# Fitting an antibody to a greasy, charged patch on ribosomal protein uL22

How do you cover a patch of protein that is both greasy and charged? Exposed aliphatic and aromatic side chains call for close nonpolar packing, while the lysines among them need water or a polar partner. That was the problem posed by a mostly helical site on large ribosomal subunit protein uL22 from Ehrlichia ruminantium.

Here was the target: MSKVLVEAKGMGLRSTPYKLNLVADLIRGKPVSVAVMYLKFCKKKSARYISKVLKSAIANAQANYSVDVDNLYIKEVLVGKSFSLRRIHARARGKACRVYKHYGNVIIKLFERV

And here was the starting antibody Fv: VH: QVQLQESGPGLVKPSETLSLTCTVSGFSIRNFPWHWVRQAPGKGLEWLGVIFPPRGPRYNTPFTSRLTISVDTSKNQFSLKLSSVTAADTAVYYCARTTFFYFDHWGQGTLVTVSS VL: EIVLTQSPDFQSVTPKEKVTITCRASQSIDDELHWYQQKPDQSPKLLIKHASTLASGIPSRFSGSGSGTDFTLTINSLEAEDAATYYCQQDFDLPFTFGQGTKLEIK

Folding the sequences together gives this model.
Amino acid sequence: MSKVLVEAKGMGLRSTPYKLNLVADLIRGKPVSVAVMYLKFCKKKSARYISKVLKSAIANAQANYSVDVDNLYIKEVLVGKSFSLRRIHARARGKACRVYKHYGNVIIKLFERV
Amino acid sequence: QVQLQESGPGLVKPSETLSLTCTVSGFSIRNFPWHWVRQAPGKGLEWLGVIFPPRGPRYNTPFTSRLTISVDTSKNQFSLKLSSVTAADTAVYYCARTTFFYFDHWGQGTLVTVSS
Amino acid sequence: EIVLTQSPDFQSVTPKEKVTITCRASQSIDDELHWYQQKPDQSPKLLIKHASTLASGIPSRFSGSGSGTDFTLTINSLEAEDAATYYCQQDFDLPFTFGQGTKLEIK
């Protein structure tokens, strides 16, 4: 089993876990260099969030271990629920309704494969 | 070591198609992004496009109608075709690779002149 | 598309002087800006990655700074071999773009 070398976290990201996970699926199990390009091709807002988390993980690997980028792989991309903010919006005919704003968390774990 | 080398005709007539090949050695072309960048004489660098074999090519907006970038994994090569060329397409053409965010490997460049 | 504007376009400098070149992005690009040196008839060479990290094998007289929209390349004590054209490049979004270049010459 390959050992996790580094990880990075994005907490409280303004996107649903569902939307974050759709983008996360593009990069799971990929070489890091490839994953970066998949995210650049993706126009979704969640891709920007996940790209920043990935960049942090790569920087940590390079700073702490001087690894060759060509040998870095994505081991795990964990997506979870963070919190939701409740809002009340006035509606036509004087009725109010509740609107939820969702936040998610992303954890990216990298490993080195020779 | 990864090495990139451009090849193709140095002279192309106006209205014809410019065709270049980049040969990659020391590294598999499969599953990585490969770029074309050009530089007109005395001018700056201009990004033309990328081929990312799993997803296909993406082109800079001015070139979407004239540019084709393709890959041949069996020869470990990727190619550029630019149709309907004019004198404005005279430039040094570079092939290049990115790993993260920056171009870490460049070919030596090849001058292509568009002239009668 | 993200436009990168360099300043100055050209500078003639005396050896041993400090040189500063700026690059301004048309929108925030965080630290996703890189600097290249290009000598006549050569391919570009990476100098600075991620705004401020020196590339491998690059002399310590080169440094980079900035984030967001304003970035600076500094050559602390210019040497004759530093006569070249310098480019900034962003990878924040496709299409990747370059600044127009800054040519340095030795007086």
């Amino acid at each position: 089993m390959s050992k996790v070398l580094v990880e990075a976290k994005g907490m409280g990201l303004r996107s649903t876990p569902y939307k974050l996970n759709l983008v996360a699926d593009l990069i799971r199990g990929k070489p890091v260099s490839v994953a970066v390009m998949y995210l650049k091709f993706c126009k979704k807002k969640s891709a920007r969030y996940i790209s920043k988390v990935l960049k942090s993980a790569i920087a940590n690997a390079q700073a702490n271990y001087s690894v060759d980028v060509d040998n870095l792989y994505i081991k795990e991309v964990l997506v979870g629920k963070s919190f939701s903010l409740r809002r009340i919006h006035a509606r036509a005919r004087g009725k109010a309704c509740r609107v939820y704003k969702h936040y998610g968390n992303v954890i990216i774990k990298l490993f080195e494969r020779v | 070591q990864v090495q990139l080398q451009e090849s193709g005709p140095g002279l192309v007539k106006p209205s014809e198609t410019l065709s270049l090949t980049c040969t990659v050695s020391g590294f598999s072309i499969r599953n990585f992004p490969w770029h074309w960048v050009r530089q007109a004489p005395g001018k700056g660098l201009e990004w033309l496009g990328v081929i990312f074999p799993p997803r296909g090519p993406r082109y800079n907006t001015p070139f979407t109608s004239r540019l084709t970038i393709s890959v041949d994994t069996s020869k470990n090569q990727f190619s550029l075709k630019l149709s309907s060329v004019t004198a404005a397409d005279t430039a040094v053409y570079y092939c290049a690779r990115t790993t993260f965010f920056y171009f870490d490997h460049w070919g030596q460049g090849t001058l292509v002149t568009v002239s009668s | 598309e993200i436009v990168l504007t360099q300043s100055p376009d050209f500078q003639s400098v005396t050896p041993k002087e400090k040189v500063t070149i700026t690059c301004r992005a048309s929108q925030s690009i965080d630290d996703e800006l890189h600097w290249y040196q290009q000598k006549p008839d050569q391919s570009p060479k990476l100098l600075i990655k991620h705004a401020s990290t020196l590339a491998s094998g690059i002399p310590s007289r080169f440094s980079g700074s900035g984030s967001g929209t304003d970035f600076t390349l500094t050559i602390n004590s210019l040497e004759a071999e530093d006569a070249a054209t310098y480019y900034c490049q962003q990878d924040f979004d496709l299409p990747f773009t370059f600044g127009q270049g800054t040519k340095l010459e030795i007086k």

I'll number residues sequentially along each chain and label the antibody's as heavy or light, so any other residue is the target's. Every structure and binding outcome I describe was computed by a predictive model, and none was measured.

At the start, the heavy chain covered nonpolar residues such as M37, F41 and I58, while acidic light-chain residues paired with K40, R48 and K52. Each design was made from the best design so far and compared with it.

## Light F96L

Let's begin with light F96L, which the calculation rated about level with the start. The phenylalanine had only grazed M37, and leucine made no lasting contact, so there was apparently little to lose. The starting design stayed in place.

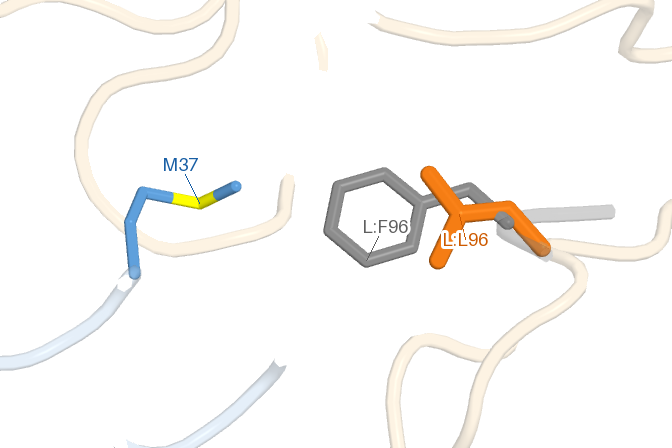
Light F96L near M37, with the old side chain gray, the new one orange and the target's residues blue. These views use one predicted model apiece and draw its polar contacts as dashes; the text goes by what most predictions agree on, which may be fewer bonds.

## Heavy R97E

Reversing a charge with heavy R97E was strongly disfavored by the calculation. The arginine had no stable target contact, and the glutamate design could not be placed reliably, so contacts don't explain this. Perhaps the arginine supported the loop's shape, or the new acid was repelled by D70. The swap was dropped.

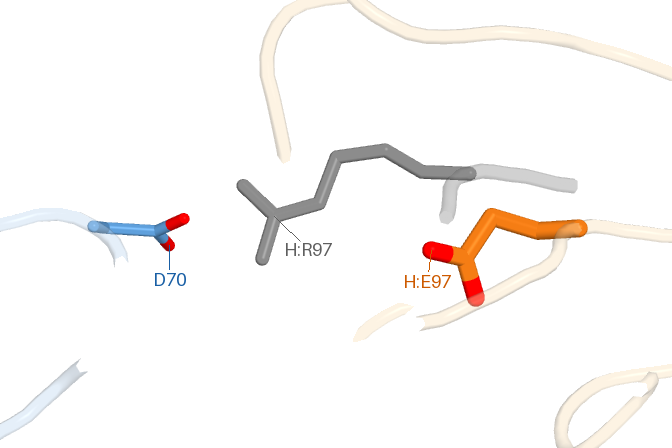
Heavy R97E, shown with target D70.

## Heavy R58T

Heavy R58T left the prediction essentially unchanged and was not kept. Arginine had rested against F41, which the shorter threonine hardly reached. That suggested this bit of packing contributed little.

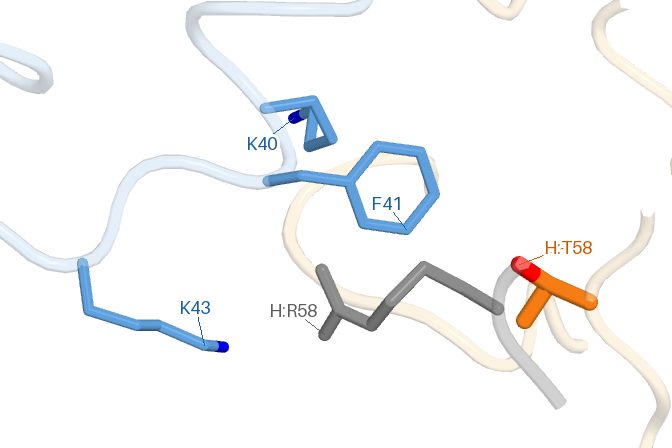
Heavy R58T beside target K40, F41 and K43.

## Heavy F100Y and light F92E

The next design paired heavy F100Y with light F92E, and the calculation favored it. At heavy 100, phenylalanine had lain against V32, I58 and V69, whereas tyrosine met V36 and I58. Light 92 gave up its packing and backbone hydrogen bond with R48 for a backbone hydrogen bond to K40.

Elsewhere, heavy F32 picked up V34 and heavy F101 picked up M37, while light D91 lost its salt bridge to K40. An acid plausibly suited this basic edge, but I can't credit either swap alone. Both were carried forward.

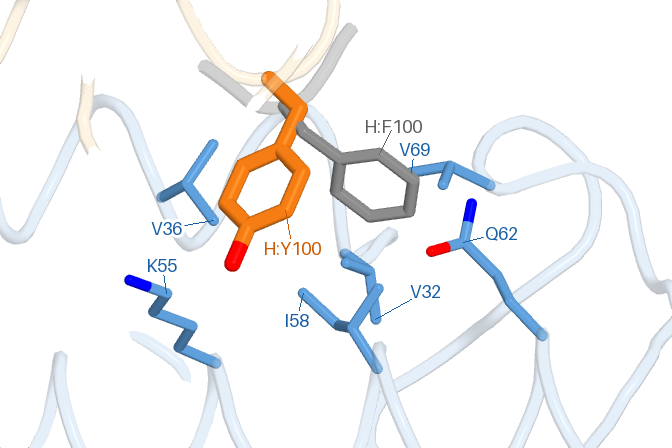
Heavy F100Y among target V32, V36, I58 and V69.

## Light D93E

Lengthening an acid with light D93E was neither favored nor disfavored. Aspartate and glutamate both just brushed K40, so the extra reach seemed to buy nothing, and aspartate stayed.

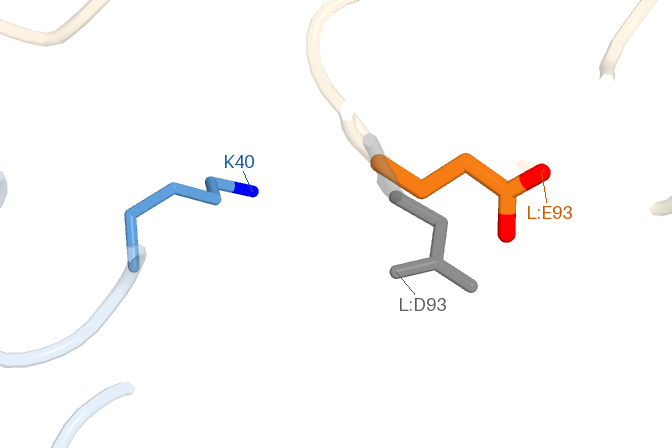
Light D93E next to target K40.

## Heavy F101L

Then came heavy F101L, in the third heavy loop, and the calculation strongly favored it. Phenylalanine had contacted V36, M37 and K40. Leucine held on to V36 and K40, while light F96 now settled against M37.

My reading is that a smaller, still greasy side chain fitted the helix better and let its neighbor close in. This became the best design so far.

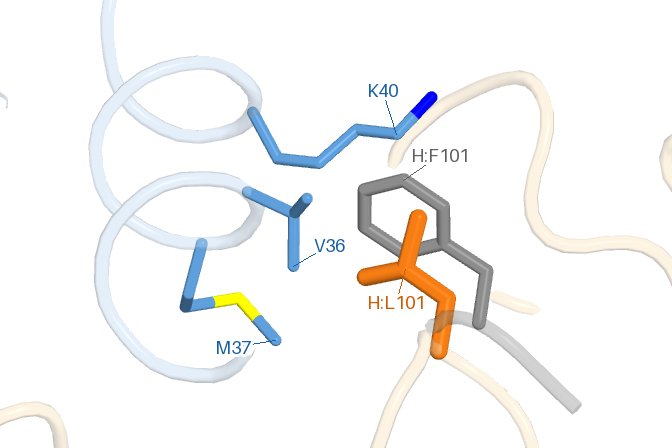
Heavy F101L with target V36, M37 and K40.

## Heavy P53S

Replacing a proline through heavy P53S made no appreciable difference to the calculation. Neither residue consistently touched the target. Heavy F32 traded V34 for D70 and heavy P33 gained S33 and V34, a rearrangement with no evident net benefit. Proline was retained.

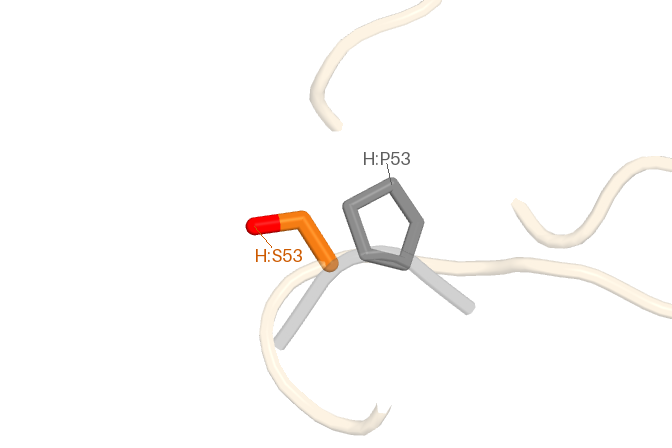
Heavy P53S, with the old binder laid onto the new pose and no target residue near enough to draw.

## Heavy V50M and heavy Y100F

Together, heavy V50M and heavy Y100F were strongly disfavored, and both were discarded. Methionine reached M37 as well as valine's partner F41. Phenylalanine kept the tyrosine's contacts with V36, I58 and V69 and added V32 and S33. Light E92 also gained a salt bridge to R48.

But notice that light L94 came off K40, and light F96 came off M37. The longer methionine may have crowded the light chain away, although neither swap was tested alone.

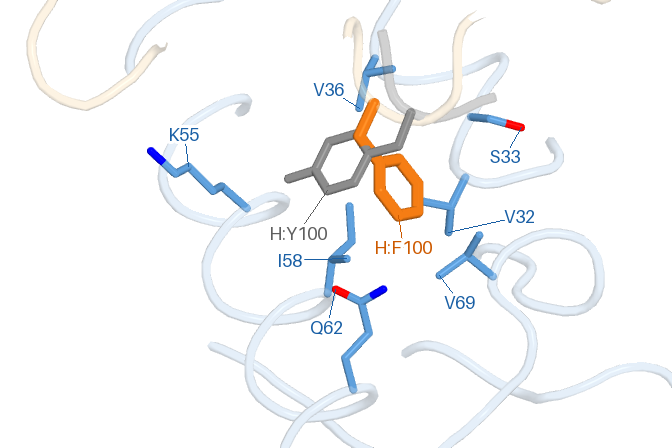
Heavy Y100F among target V32, S33, V36, I58 and V69.

## Light D93G

With light D93G, the calculation showed no preference. Glycine skimmed K40 much as aspartate had, which suggested that the side chain was doing little in this pose. The swap was left behind.

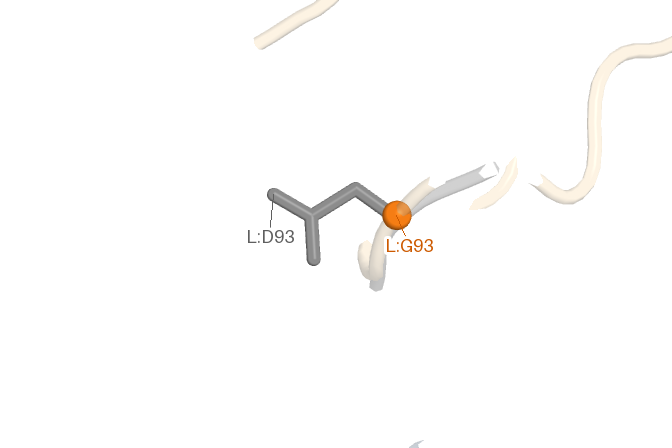
Light D93G, with no target residue close enough to be shown.

## Light D31A and light D93T

Removing two acids, through light D31A and light D93T, came out about even with the best design so far. Alanine lost the salt bridge to K55, and threonine, like aspartate, only grazed K40.

Meanwhile, light E92 formed a salt bridge with K55 and light E32 packed against that lysine, though light F96 left M37. Neighboring acids may have covered for the missing one. Neither swap was kept.

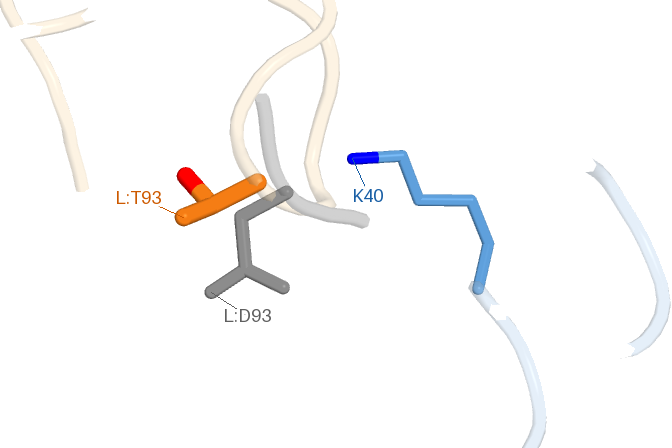
Light D93T beside target K40.

## Heavy L101V

The heavy L101V design was disfavored by the calculation. Where leucine had nestled against V36 and K40, valine scarcely reached them. Light F96 gained contact with K40, but light E92 lost its backbone hydrogen bond there.

Valine, shorter and branched closer to the backbone, probably underfilled a space that phenylalanine had overfilled. Leucine stayed.

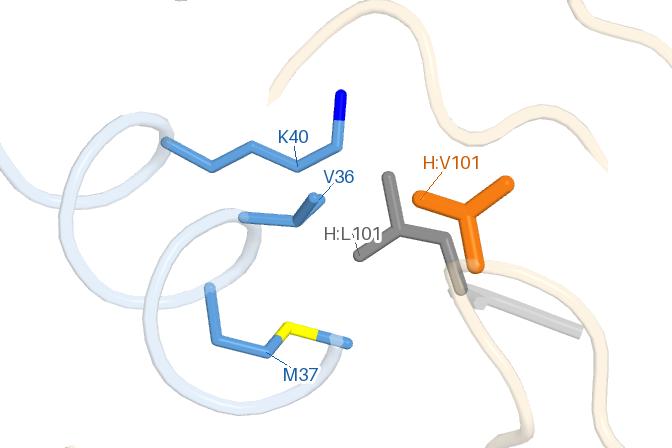
Heavy L101V with target V36, M37 and K40.

## Heavy P33A and light D30G

Heavy P33A arrived with light D30G, and the calculation disfavored the pair. Alanine still met M37, as proline had, while glycine lost the aspartate's faint touch on K55. Heavy F32 came off V34, although new hydrogen bonds linked heavy N31 to S33 and heavy T99 to D70.

Both swaps could have loosened their loops, but the contacts don't settle the cause. Neither went forward.

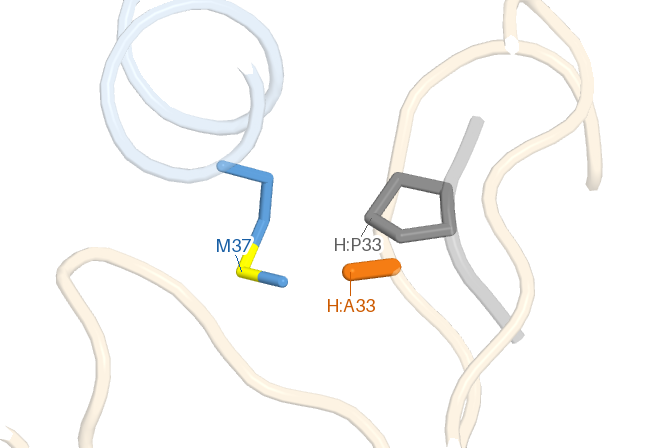
Heavy P33A next to target M37.

## Heavy F52A

Now consider heavy F52A, which removed a ring from the second heavy loop and was favored by the calculation. Phenylalanine had spread across V34, M37, Y38 and F41. Alanine still touched Y38 and F41 and gained a backbone hydrogen bond to Y38.

Next door, heavy N31 reached P31, heavy P33 gained S33, and heavy F32 moved from V34 to D70. Losing bulk apparently let the backbone approach the helix. This design took over as the best so far.

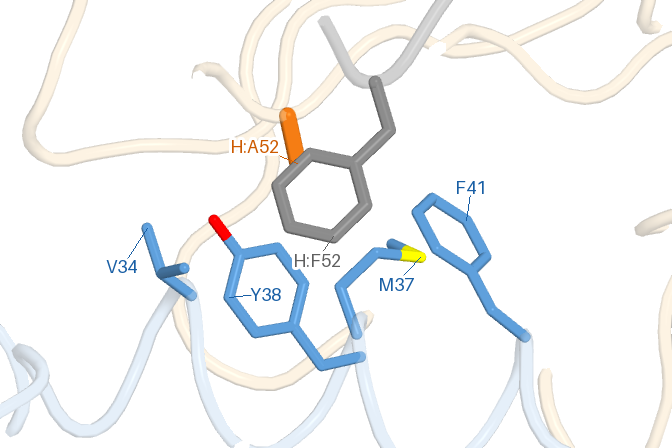
Heavy F52A facing target V34, M37, Y38 and F41.

## Heavy R58M

The calculation was indifferent to heavy R58M, so arginine remained. Methionine lay against F41 just as arginine had, though heavy A52 lost its own contact with that ring. The positive charge seemed dispensable here.

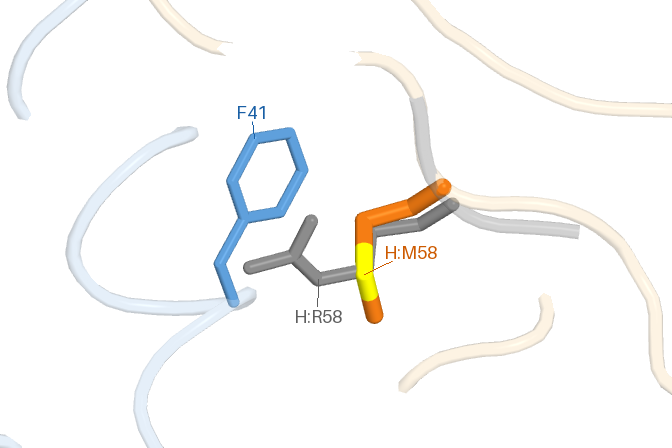
Heavy R58M beside target F41.

## Heavy Y100L

Heavy Y100L was rated on a par with the best design so far and was not adopted. Leucine covered the same V36, I58 and V69 as tyrosine, suggesting that this nonpolar patch did not require a ring. Nearby, D70 lost its hydrogen bond and packing with heavy T99 and met heavy F27 instead.

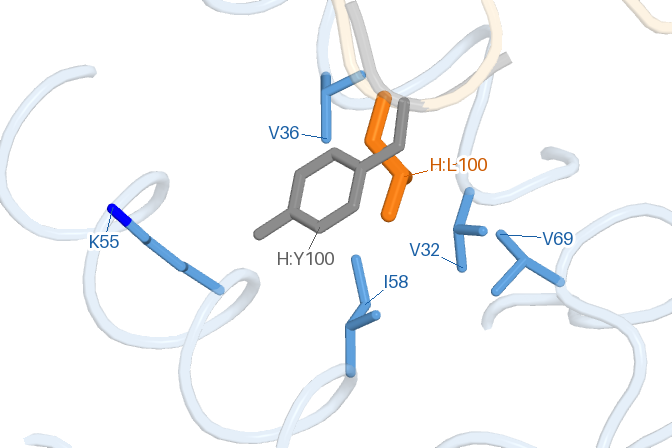
Heavy Y100L among target V36, I58 and V69.

## Heavy R58E

Another charge reversal, heavy R58E, was neutral in the calculation. Glutamate took over the arginine's packing against F41, presumably through the carbon portion of its side chain, so the sign of the charge appeared unimportant. Arginine was kept.

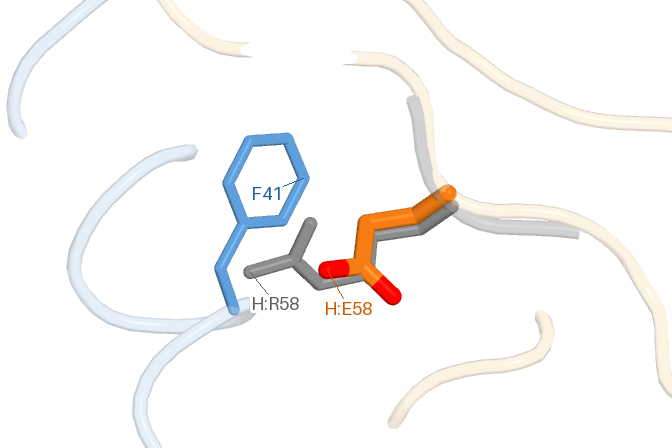
Heavy R58E next to target F41.

## Heavy Y100M

For heavy Y100M, the calculation leaned neither way. Methionine preserved the contacts with V36, I58 and V69, as you might expect of a flexible nonpolar chain. D70 again exchanged heavy T99 for heavy F27, and light D31 lost its salt bridge to K55, without evident net cost. Tyrosine stayed.

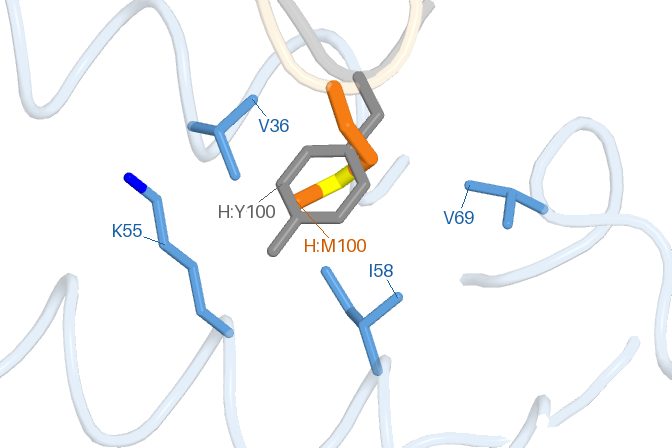
Heavy Y100M with target V36, K55, I58 and V69.

## Heavy P33Y

Putting an aromatic ring into the first heavy loop with heavy P33Y was strongly disfavored. Tyrosine kept proline's contacts with S33, V34 and M37, added F41, and hydrogen-bonded to the backbone of V34 and Y38.

However, heavy A52 lost both its packing and its backbone hydrogen bond with Y38, and heavy N31 left P31. The large ring probably propped the surrounding loops away from the target. The swap was rejected.

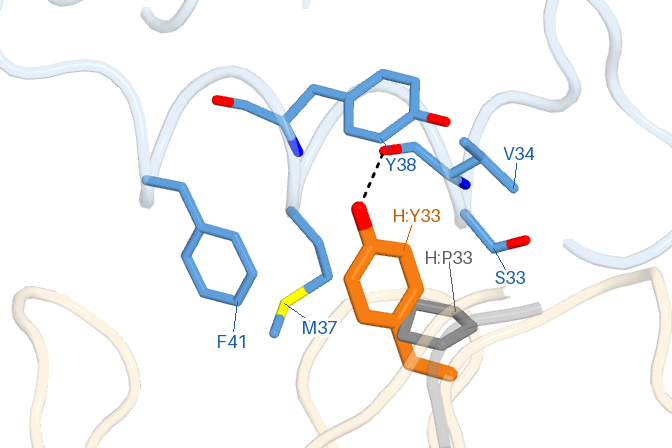
Heavy P33Y facing target S33, V34, M37, Y38 and F41.

## What the predictions favored at this site

The best design overall carried heavy F52A, heavy F100Y, heavy F101L and light F92E. The calculation strongly favored it over the start, and its interface was predicted with confidence.

Here was its sequence: VH: QVQLQESGPGLVKPSETLSLTCTVSGFSIRNFPWHWVRQAPGKGLEWLGVIAPPRGPRYNTPFTSRLTISVDTSKNQFSLKLSSVTAADTAVYYCARTTYLYFDHWGQGTLVTVSS VL: EIVLTQSPDFQSVTPKEKVTITCRASQSIDDELHWYQQKPDQSPKLLIKHASTLASGIPSRFSGSGSGTDFTLTINSLEAEDAATYYCQQDEDLPFTFGQGTKLEIK

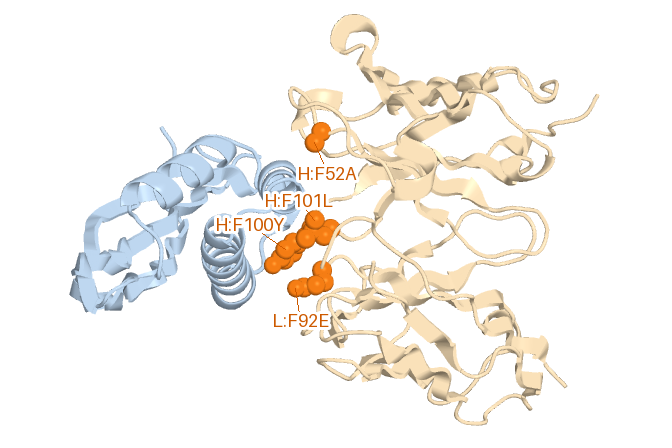
The whole final complex, with the target pale blue, the binder pale orange and side chains that differ from the start as orange spheres.

So what should you take home? In the nonpolar center, the predictions favored side chains of the right size. Leucine at heavy 101, against V36, M37 and K40, was preferred to both phenylalanine and valine. Heavy 100 covered V36, I58 and V69 about equally well as tyrosine, leucine or methionine. Alanine was preferred to phenylalanine at heavy 52, beside Y38, while heavy P33, heavy V50, light L94 and light F96 completed the packing around M37 and F41.

Around that center, the favored design supplied polar partners. Light D91 and light E92 made backbone hydrogen bonds to K40, light D31 and light E32 paired with K55, and heavy R97 now paired with D70. Heavy 58 and light 93 tolerated every replacement tried.

The predictions argued against an acid at heavy 97 and a bulky ring at heavy 33. They also disfavored heavy V50M with heavy Y100F, and heavy P33A with light D30G, each judged only as a pair. Above all, they favored side chains that fitted this helical face while leaving room for the neighboring loops to reach it.